Designing a nanobody against an integrase catalytic domain

An aspartate sits on one helix of the target, with a lysine right beside it and greasy side chains nearby. The target is an integrase catalytic domain-containing protein from Lactobacillales. Every structure here, and every gain, loss or lack of change, is a computed estimate rather than a measurement.

Target sequence: MIHRDFFAPMPNMKWHTDITEFHLNGEKLYLSPILDGCGGDIVSYSISRHPDMDLVMTMLDKAFVKETALNNCTFHTDQGCQYQSPQYQRALKLQGITQSMSRKGNSMDDDLMENFFGLLKTEMFYDQEYKYHSLQELTQAIKEYIEYYNEERIKSRLKGLTPKEYRNQASINPVF

Starting nanobody: EVQLVESGGGLVQAGGSLRLSCVASGIISADSYLAWYRQPPGNERDWVATIIGDLLRYADSVKGRFTVSRDNAKNTLYLQMNSLEPEDTATYYCWDDDRWIWGQGTLVTVSS

Predicted complex (target, then binder):
């Protein structure tokens, strides 16, 4: 597979998820998004004070309501305990999704999610923490950033398209 | 600002039923992610049930006994609780994940 493209040729063929932490004024907030390997758009996400199964299952519920025909999807994670739970694995199996897990730091697929988290934190969080007076305000800012990222943020790698525009184009004309 | 207000809690005998309501001061839609949580005395808040679109999901401890539903015309989320057990004793909260807000809670006490 040395010739495999970094992005999947169609939406809903390869999904990635991981959890990232924000530390604000002695409190913690967690973000769990799904990133589509086609154009890097965020399919769904959840935000919580607790890095538990509720965080992950909320994310999945939102994704499964809006996306159908996932039987050709591979869903990639690290080996986090949330992703090894029977509840998570049953949810994927019911959708026909193939689960994939990598060792920490050994997958190019992990780099996609780490790049998104780095971008998000650099653009709205690092050296900007003073703007947020509560976890509620930070949560709202993260939600607004993800909408901006999907709908308005242009990437040169996507030939000037936003992640959402690229996903829509690839649905019609897959890039093999 | 949207607020959520729970009602319908109270004292009930084991085996009994209660119906909880959660009224939103703003519009809820079919796409709203709404959930019930409960906090038993001296314990952390636990997820109970979720409704989003046509998807209904329940904690294993309440499957077959609890039913979540909504009436979008009334901006109201419901939890029908049947075959109540003393372990169901808790303060019940509704949660709007899209707005990231909690209700005030309503206490349910199930006596043996």
């Amino acid at each position: 597979m040395i010739h495999r493209d970094f992005f999947a040729p169609m939406p809903n063929m390869k999904w990635h998820t991981d959890i990232t932490e924000f530390h604000l004024n002695g409190e913690k907030l967690y973000l769990s998004p799904i990133l589509d390997g086609c154009g890097g758009d965020i399919v769904s996400y959840s935000i919580s004070r607790h890095p538990d199964m509720d965080l992950v299952m909320t994310m999945l519920d939102k994704a499964f309501v809006k996306e159908t025909a996932l039987n050709n999807c591979t869903f990639h994670t690290d080996q986090g305990c949330q992703y090894q739970s029977p509840q998570y694995q049953r949810a994927l199996k019911l959708q026909g999704i193939t689960q994939s897990m990598s060792r920490k730091g050994n997958s190019m697929d992990d780099d996609l999610m780490e790049n998104f988290f780095g971008l998000l934190k650099t653009e709205m969080f690092y050296d900007q923490e003073y703007k947020y007076h509560s976890l509620q305000e930070l949560t709202q800012a993260i939600k607004e950033y993800i909408e901006y990222y999907n709908e308005e943020r242009i990437k040169s790698r996507l030939k000037g398209l936003t992640p959402k525009e690229y996903r829509n184009q690839a649905s019609i004309n897959p890039v093999f | 600002e949207v607020q959520l207000v729970e009602s319908g809690g109270g004292l009930v005998q084991a085996g009994g039923s209660l119906r909880l309501s959660c009224v939103a001061s703003g519009i809820i839609s079919a796409d709203s992610y709404l959930a019930w949580y409960r906090q038993p005395p001296g314990n952390e808040r636990d997820w109970v049930a979720t409704i989003i679109g046509d998807l209904l999901r329940y904690a294993d401890s309440v499957k077959g006994r609890f039913t979540v539903s909504r009436d979008n015309a009334k901006n109201t989320l419901y939890l029908q609780m049947n075959s109540l057990e003393p372990e169901d004793t808790a303060t019940y909260y509704c949660w709007d994940d899209d707005r990231w807000i909690w209700g005030q809670g309503t206490l349910v006490t199930v006596s043996s």

That aspartate is D61, and the lysine is K62. The binder's CDR1 and CDR2 face their helix, while CDR3 stretches from K62 to a strand carrying I47 and a helix carrying Q136 and K143. Numbering runs sequentially along each chain, with no antibody scheme. Every swap is in the binder, and each variant is built on and compared with the current lead, initially the starting nanobody.

1. Binder L55, in CDR2, rests against target D61 and V65, while R99, in CDR3, makes a backbone hydrogen bond to Q136. Does L55W+R99L tend to improve or spoil binding? Prediction: it tends to improve it, and both swaps are carried forward. W55 keeps those neighbors, reaches F64 and hydrogen-bonds to D61, which loses its bond to binder Y33. L99 only grazes the target. The larger ring plausibly covers the greasy patch better, though neither swap is tested alone.

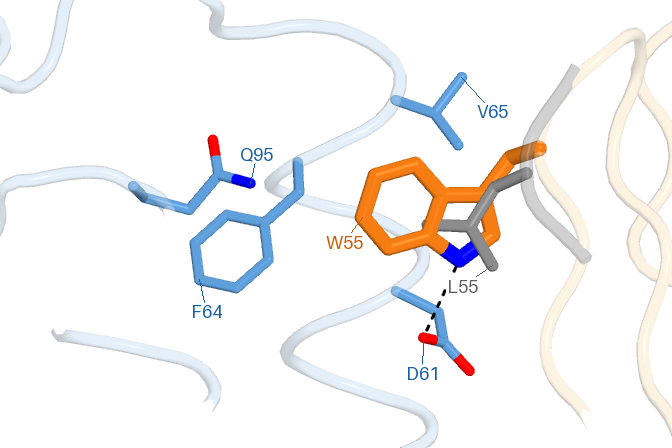
L55W beside target D61, F64 and V65, with the old side chain gray, the new one orange and target residues blue. Throughout, dashed lines are the polar contacts of just the one model drawn; the text goes by what most predictions agree on, which may be fewer bonds.

2. Binder T50, in CDR2, just brushes target D61. Any binding penalty from T50Y? Prediction: yes, a large one. No reliable bound arrangement emerges, perhaps because a tyrosine ring has no room here.

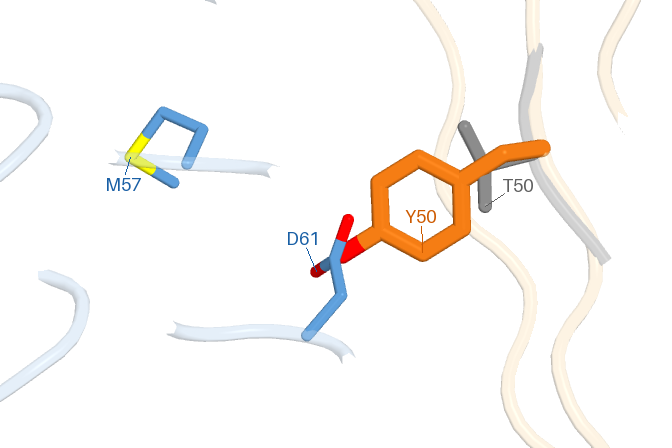
T50Y laid onto the lead's pose, near target M57 and D61.

3. Binder W100, in CDR3, nestles among target L29, I47, R49, L135, Q136 and T139, and hydrogen-bonds to the I47 backbone. Can W100D be regarded as beneficial? Prediction: no, it is highly detrimental. Aspartate only skims the target, and binder I52 leaves K62. A short, charged side chain presumably cannot fill this largely hydrophobic pocket.

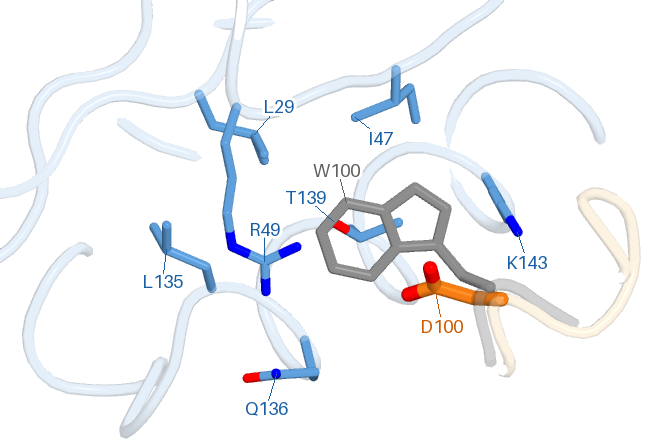
W100D with target L29, I47, L135 and T139.

4. Binder D98, in CDR3, forms a salt bridge with target K62 and a backbone hydrogen bond to K143. Does D98S help or harm binding? Prediction: it harms it greatly. The backbone bond survives but the salt bridge goes, suggesting that negative charge is useful between these lysines.

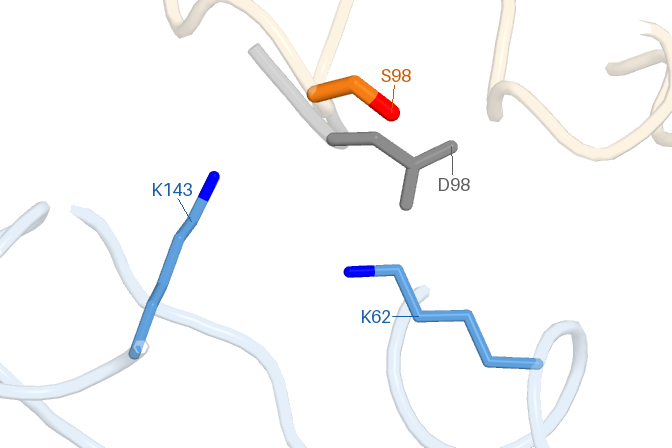
D98S with target K62 and K143.

5. Binder S29, in CDR1, has no lasting contact with the target. Is there a penalty for S29A? Prediction: none; it is a bonus, and the swap joins the current lead. Alanine makes no lasting contact either, so the contacts leave this gain unexplained.

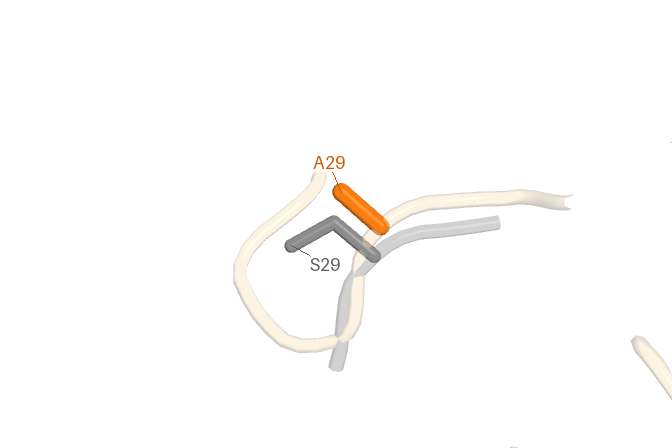
S29A, with no target residue close enough to draw.

6. Binder W55 covers target D61, F64 and V65, while I101, in CDR3, has no steady partner. Is W55L+I101R beneficial? Prediction: no, it is strongly detrimental. Leucine gives up F64 and the hydrogen bond to D61, and R101 merely brushes Q136. This fits a useful role for W55, although the arginine may share the blame.

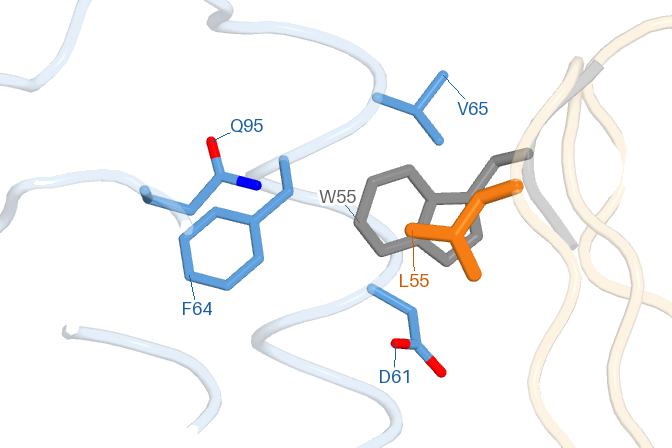
W55L with target D61, F64 and V65.

7. Binder Y33, in CDR1, hydrogen-bonds to target T58 and lies against T58, D61 and K62. Does Y33F improve or spoil binding? Prediction: it tends to spoil it. F33 still meets T58 and K62 but loses the hydrogen bond and D61. Binder Y37, in the framework, gains a hold on target D54, while I52 and D97 pack less against K62 and W100 less against I47. Keeping the ring without its hydroxyl may unsettle the fit.

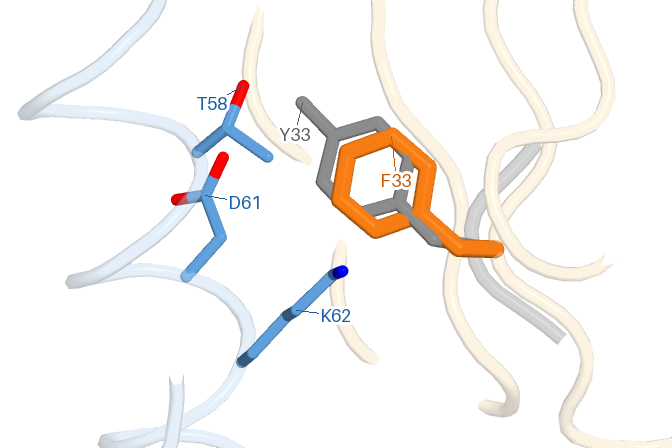
Y33F with target T58, D61 and K62.

8. Binder Y33 still holds target T58, and G53, in CDR2, makes no steady contact. Does Y33L+G53L carry a penalty? Prediction: no, it brings a gain, and both swaps are kept. L33 sits against T58 and K62, and L53 reaches V65. Binder Y37 again bonds to target D54, while I52 leaves D61. The tyrosine's hydrogen bond is therefore dispensable in this combination. Extra hydrophobic cover of V65 may help, but the credit belongs to the pair.

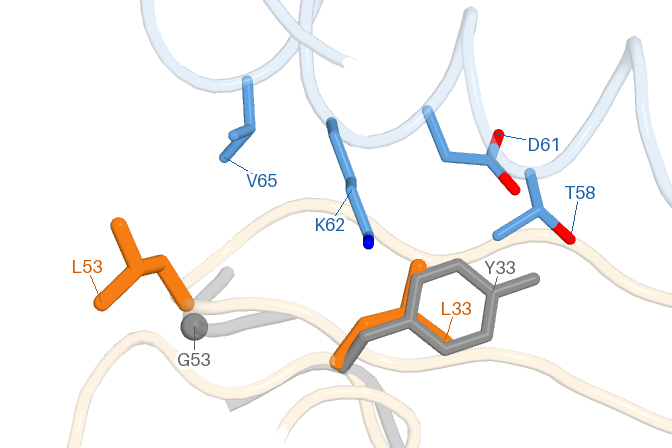
Y33L+G53L with target T58, D61, K62 and V65.

9. Binder L99 now bonds through its backbone to target Q136, and W100 fills its pocket. Can L99F+W100Y be counted as beneficial? Prediction: no, it is a major setback. Y100 keeps only I47 and T139, F99 loses the backbone bond, and binder D97 loses its bond to K143. Tyrosine may be too small a substitute, though F99 could also disturb the loop.

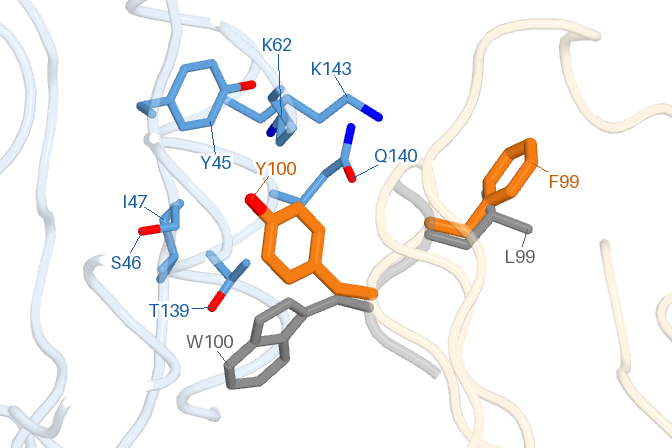
L99F+W100Y with target I47, T139 and K143.

10. Binder R57, in CDR2, lies along target M57 and forms a salt bridge with D61. Does R57E strengthen or weaken binding? Prediction: it weakens it severely. The model finds no convincing pose, probably because an attraction to D61 becomes a repulsion.

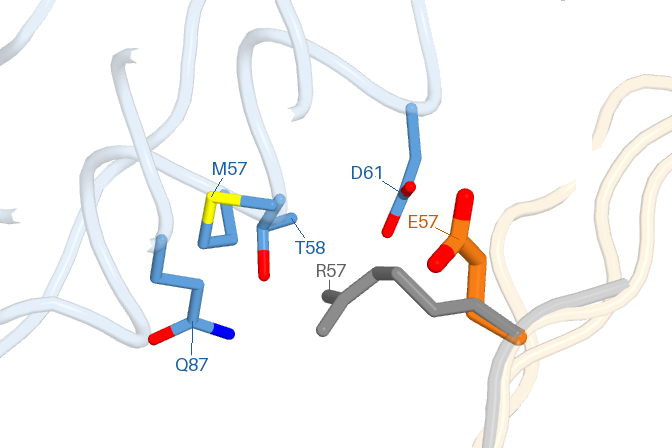
R57E laid onto the lead's pose, near target M57 and D61.

11. Binder L33 contacts target T58 and K62, while I101 now grazes Q136. Any penalty from L33Q+I101L? Prediction: yes, a heavy one. With no dependable pose, there are no new contacts to read. A polar amide may suit position 33 poorly, but the swaps cannot be separated.

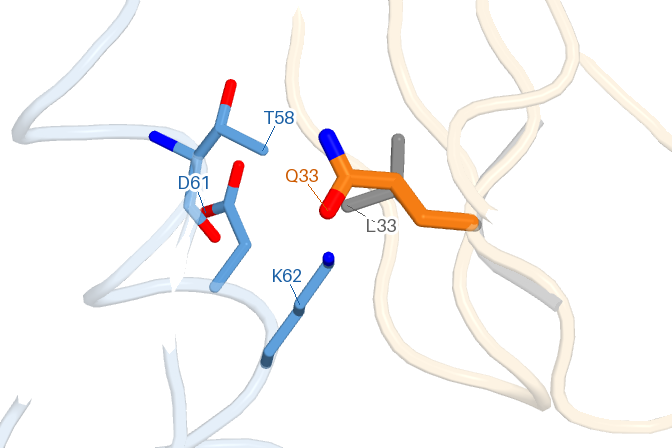
L33Q laid onto the lead's pose, near target T58, D61 and K62.

12. Binder W100 lies among target L29, I47, L135, Q136 and T139. Is W100E an advantage? Prediction: no, it is a large disadvantage. Glutamate forms a salt bridge with K143, and binder D60 gains one with target R90, but the pocket is vacated and D97 and L99 lose their backbone bonds. Charge pairs apparently cannot replace the buried ring.

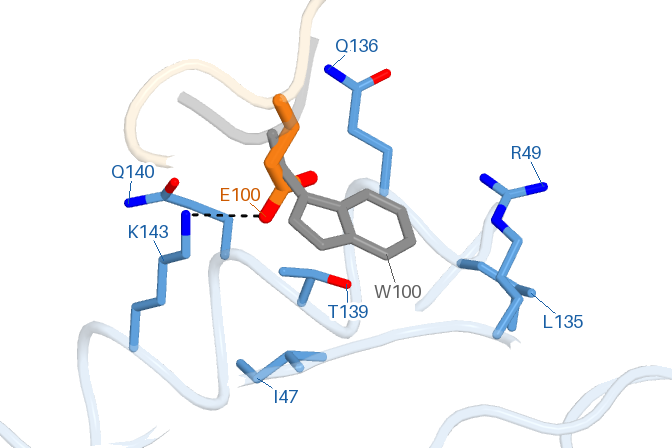
W100E with target I47, L135, T139 and K143.

13. Binder L33 leans on target T58 and K62, and T50 is at the edge of D61. Does L33K+T50N improve or spoil binding? Prediction: it spoils it badly. K33 bridges to target D54 and hydrogen-bonds to T58, and N50 bonds to D61. Yet Y37 packs less against target D54, and the bonds from D97 to K143 and W100 to the I47 backbone disappear. The new polar contacts seem to come at the expense of CDR3's seating.

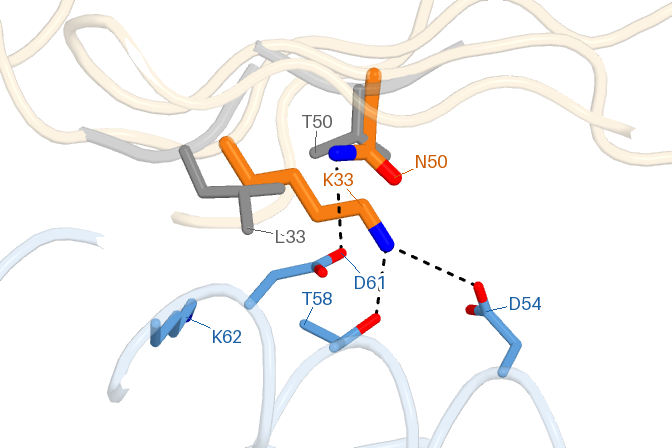
L33K+T50N with target D54, T58, D61 and K62.

14. Binder T50 lightly touches target D61, and the binder's own D54, in CDR2, lightly touches V65. Is there a cost to T50S+D54G? Prediction: yes, a clear one. S50 still skims D61, G54 has no steady contact, and binder W47 gains contact with target D54. These small changes explain little; glycine might loosen the loop.

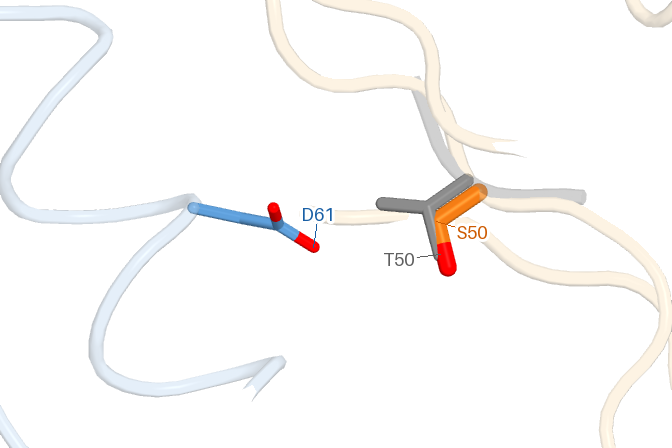
T50S beside target D61.

15. Binder L53 covers target V65, while D98 now holds only its backbone bond to K143. Can L53G+D98T be regarded as beneficial? Prediction: no, it is detrimental. T98 keeps that bond, but G53 gives up V65, and L33 slips off T58 as I52 regains D61. Lost hydrophobic cover, lost negative charge or both could be responsible.

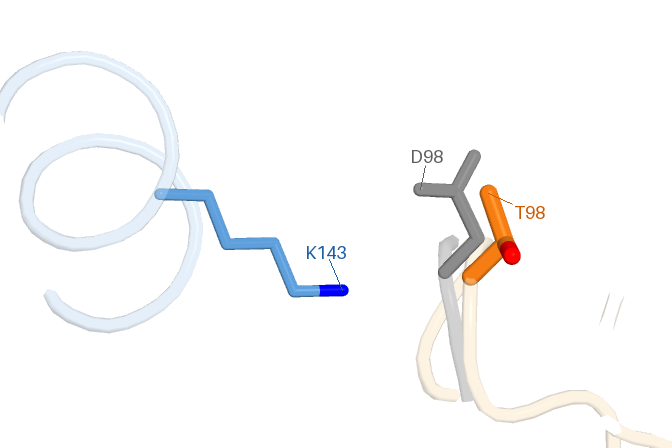
D98T beside target K143.

16. Binder D97, in CDR3, forms a salt bridge with target K62 and a backbone bond to K143. Does D97Q help or harm binding? Prediction: it does great harm. Q97 loses both and meets T58 instead, while L33 leaves T58 and Y37 leaves target D54. Binder D98 takes up the bridge to K62, apparently without making up the loss.

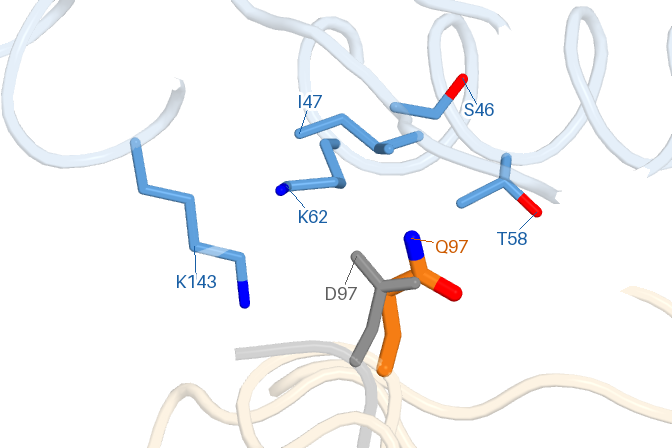
D97Q with target T58, K62 and K143.

The best design overall is variant 8, carrying S29A+Y33L+G53L+L55W+R99L. It is predicted to bind far better than the start, with a confidently modelled interface.

Final sequence: EVQLVESGGGLVQAGGSLRLSCVASGIIAADSLLAWYRQPPGNERDWVATIILDWLRYADSVKGRFTVSRDNAKNTLYLQMNSLEPEDTATYYCWDDDLWIWGQGTLVTVSS

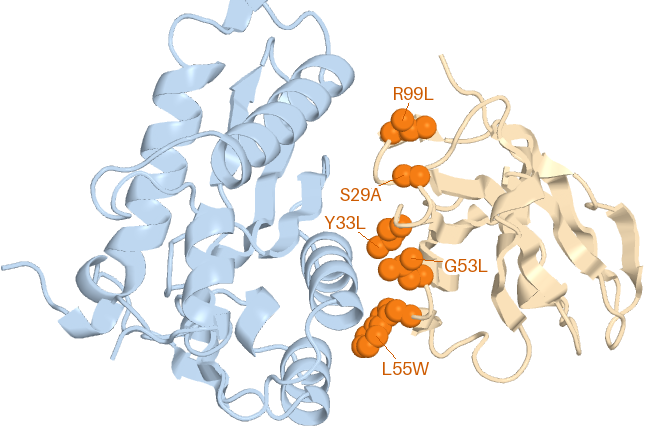
The final complex, with the target pale blue, the binder pale orange and side chains that differ from the start as orange spheres.

What does this target want from a binder? The predictions favor tryptophan at binder position 100, filling the pocket around target I47 and L135, and complementary charges along the helix: R57 for target D61 and D97 for K62, with D98 kept acidic. They favor hydrophobic cover from binder L33, I52, L53 and W55 across target T58 to V65, with Y37 bonding to target D54, although the swaps at 33, 53 and 55 earn their places only in pairs. Binder A29 is favored for reasons the contacts do not show. The predictions argue against bulk at position 50, acids at 57 or 100 and, less directly, glutamine or lysine at 33. Above all, they discourage buying new polar contacts by unseating CDR3.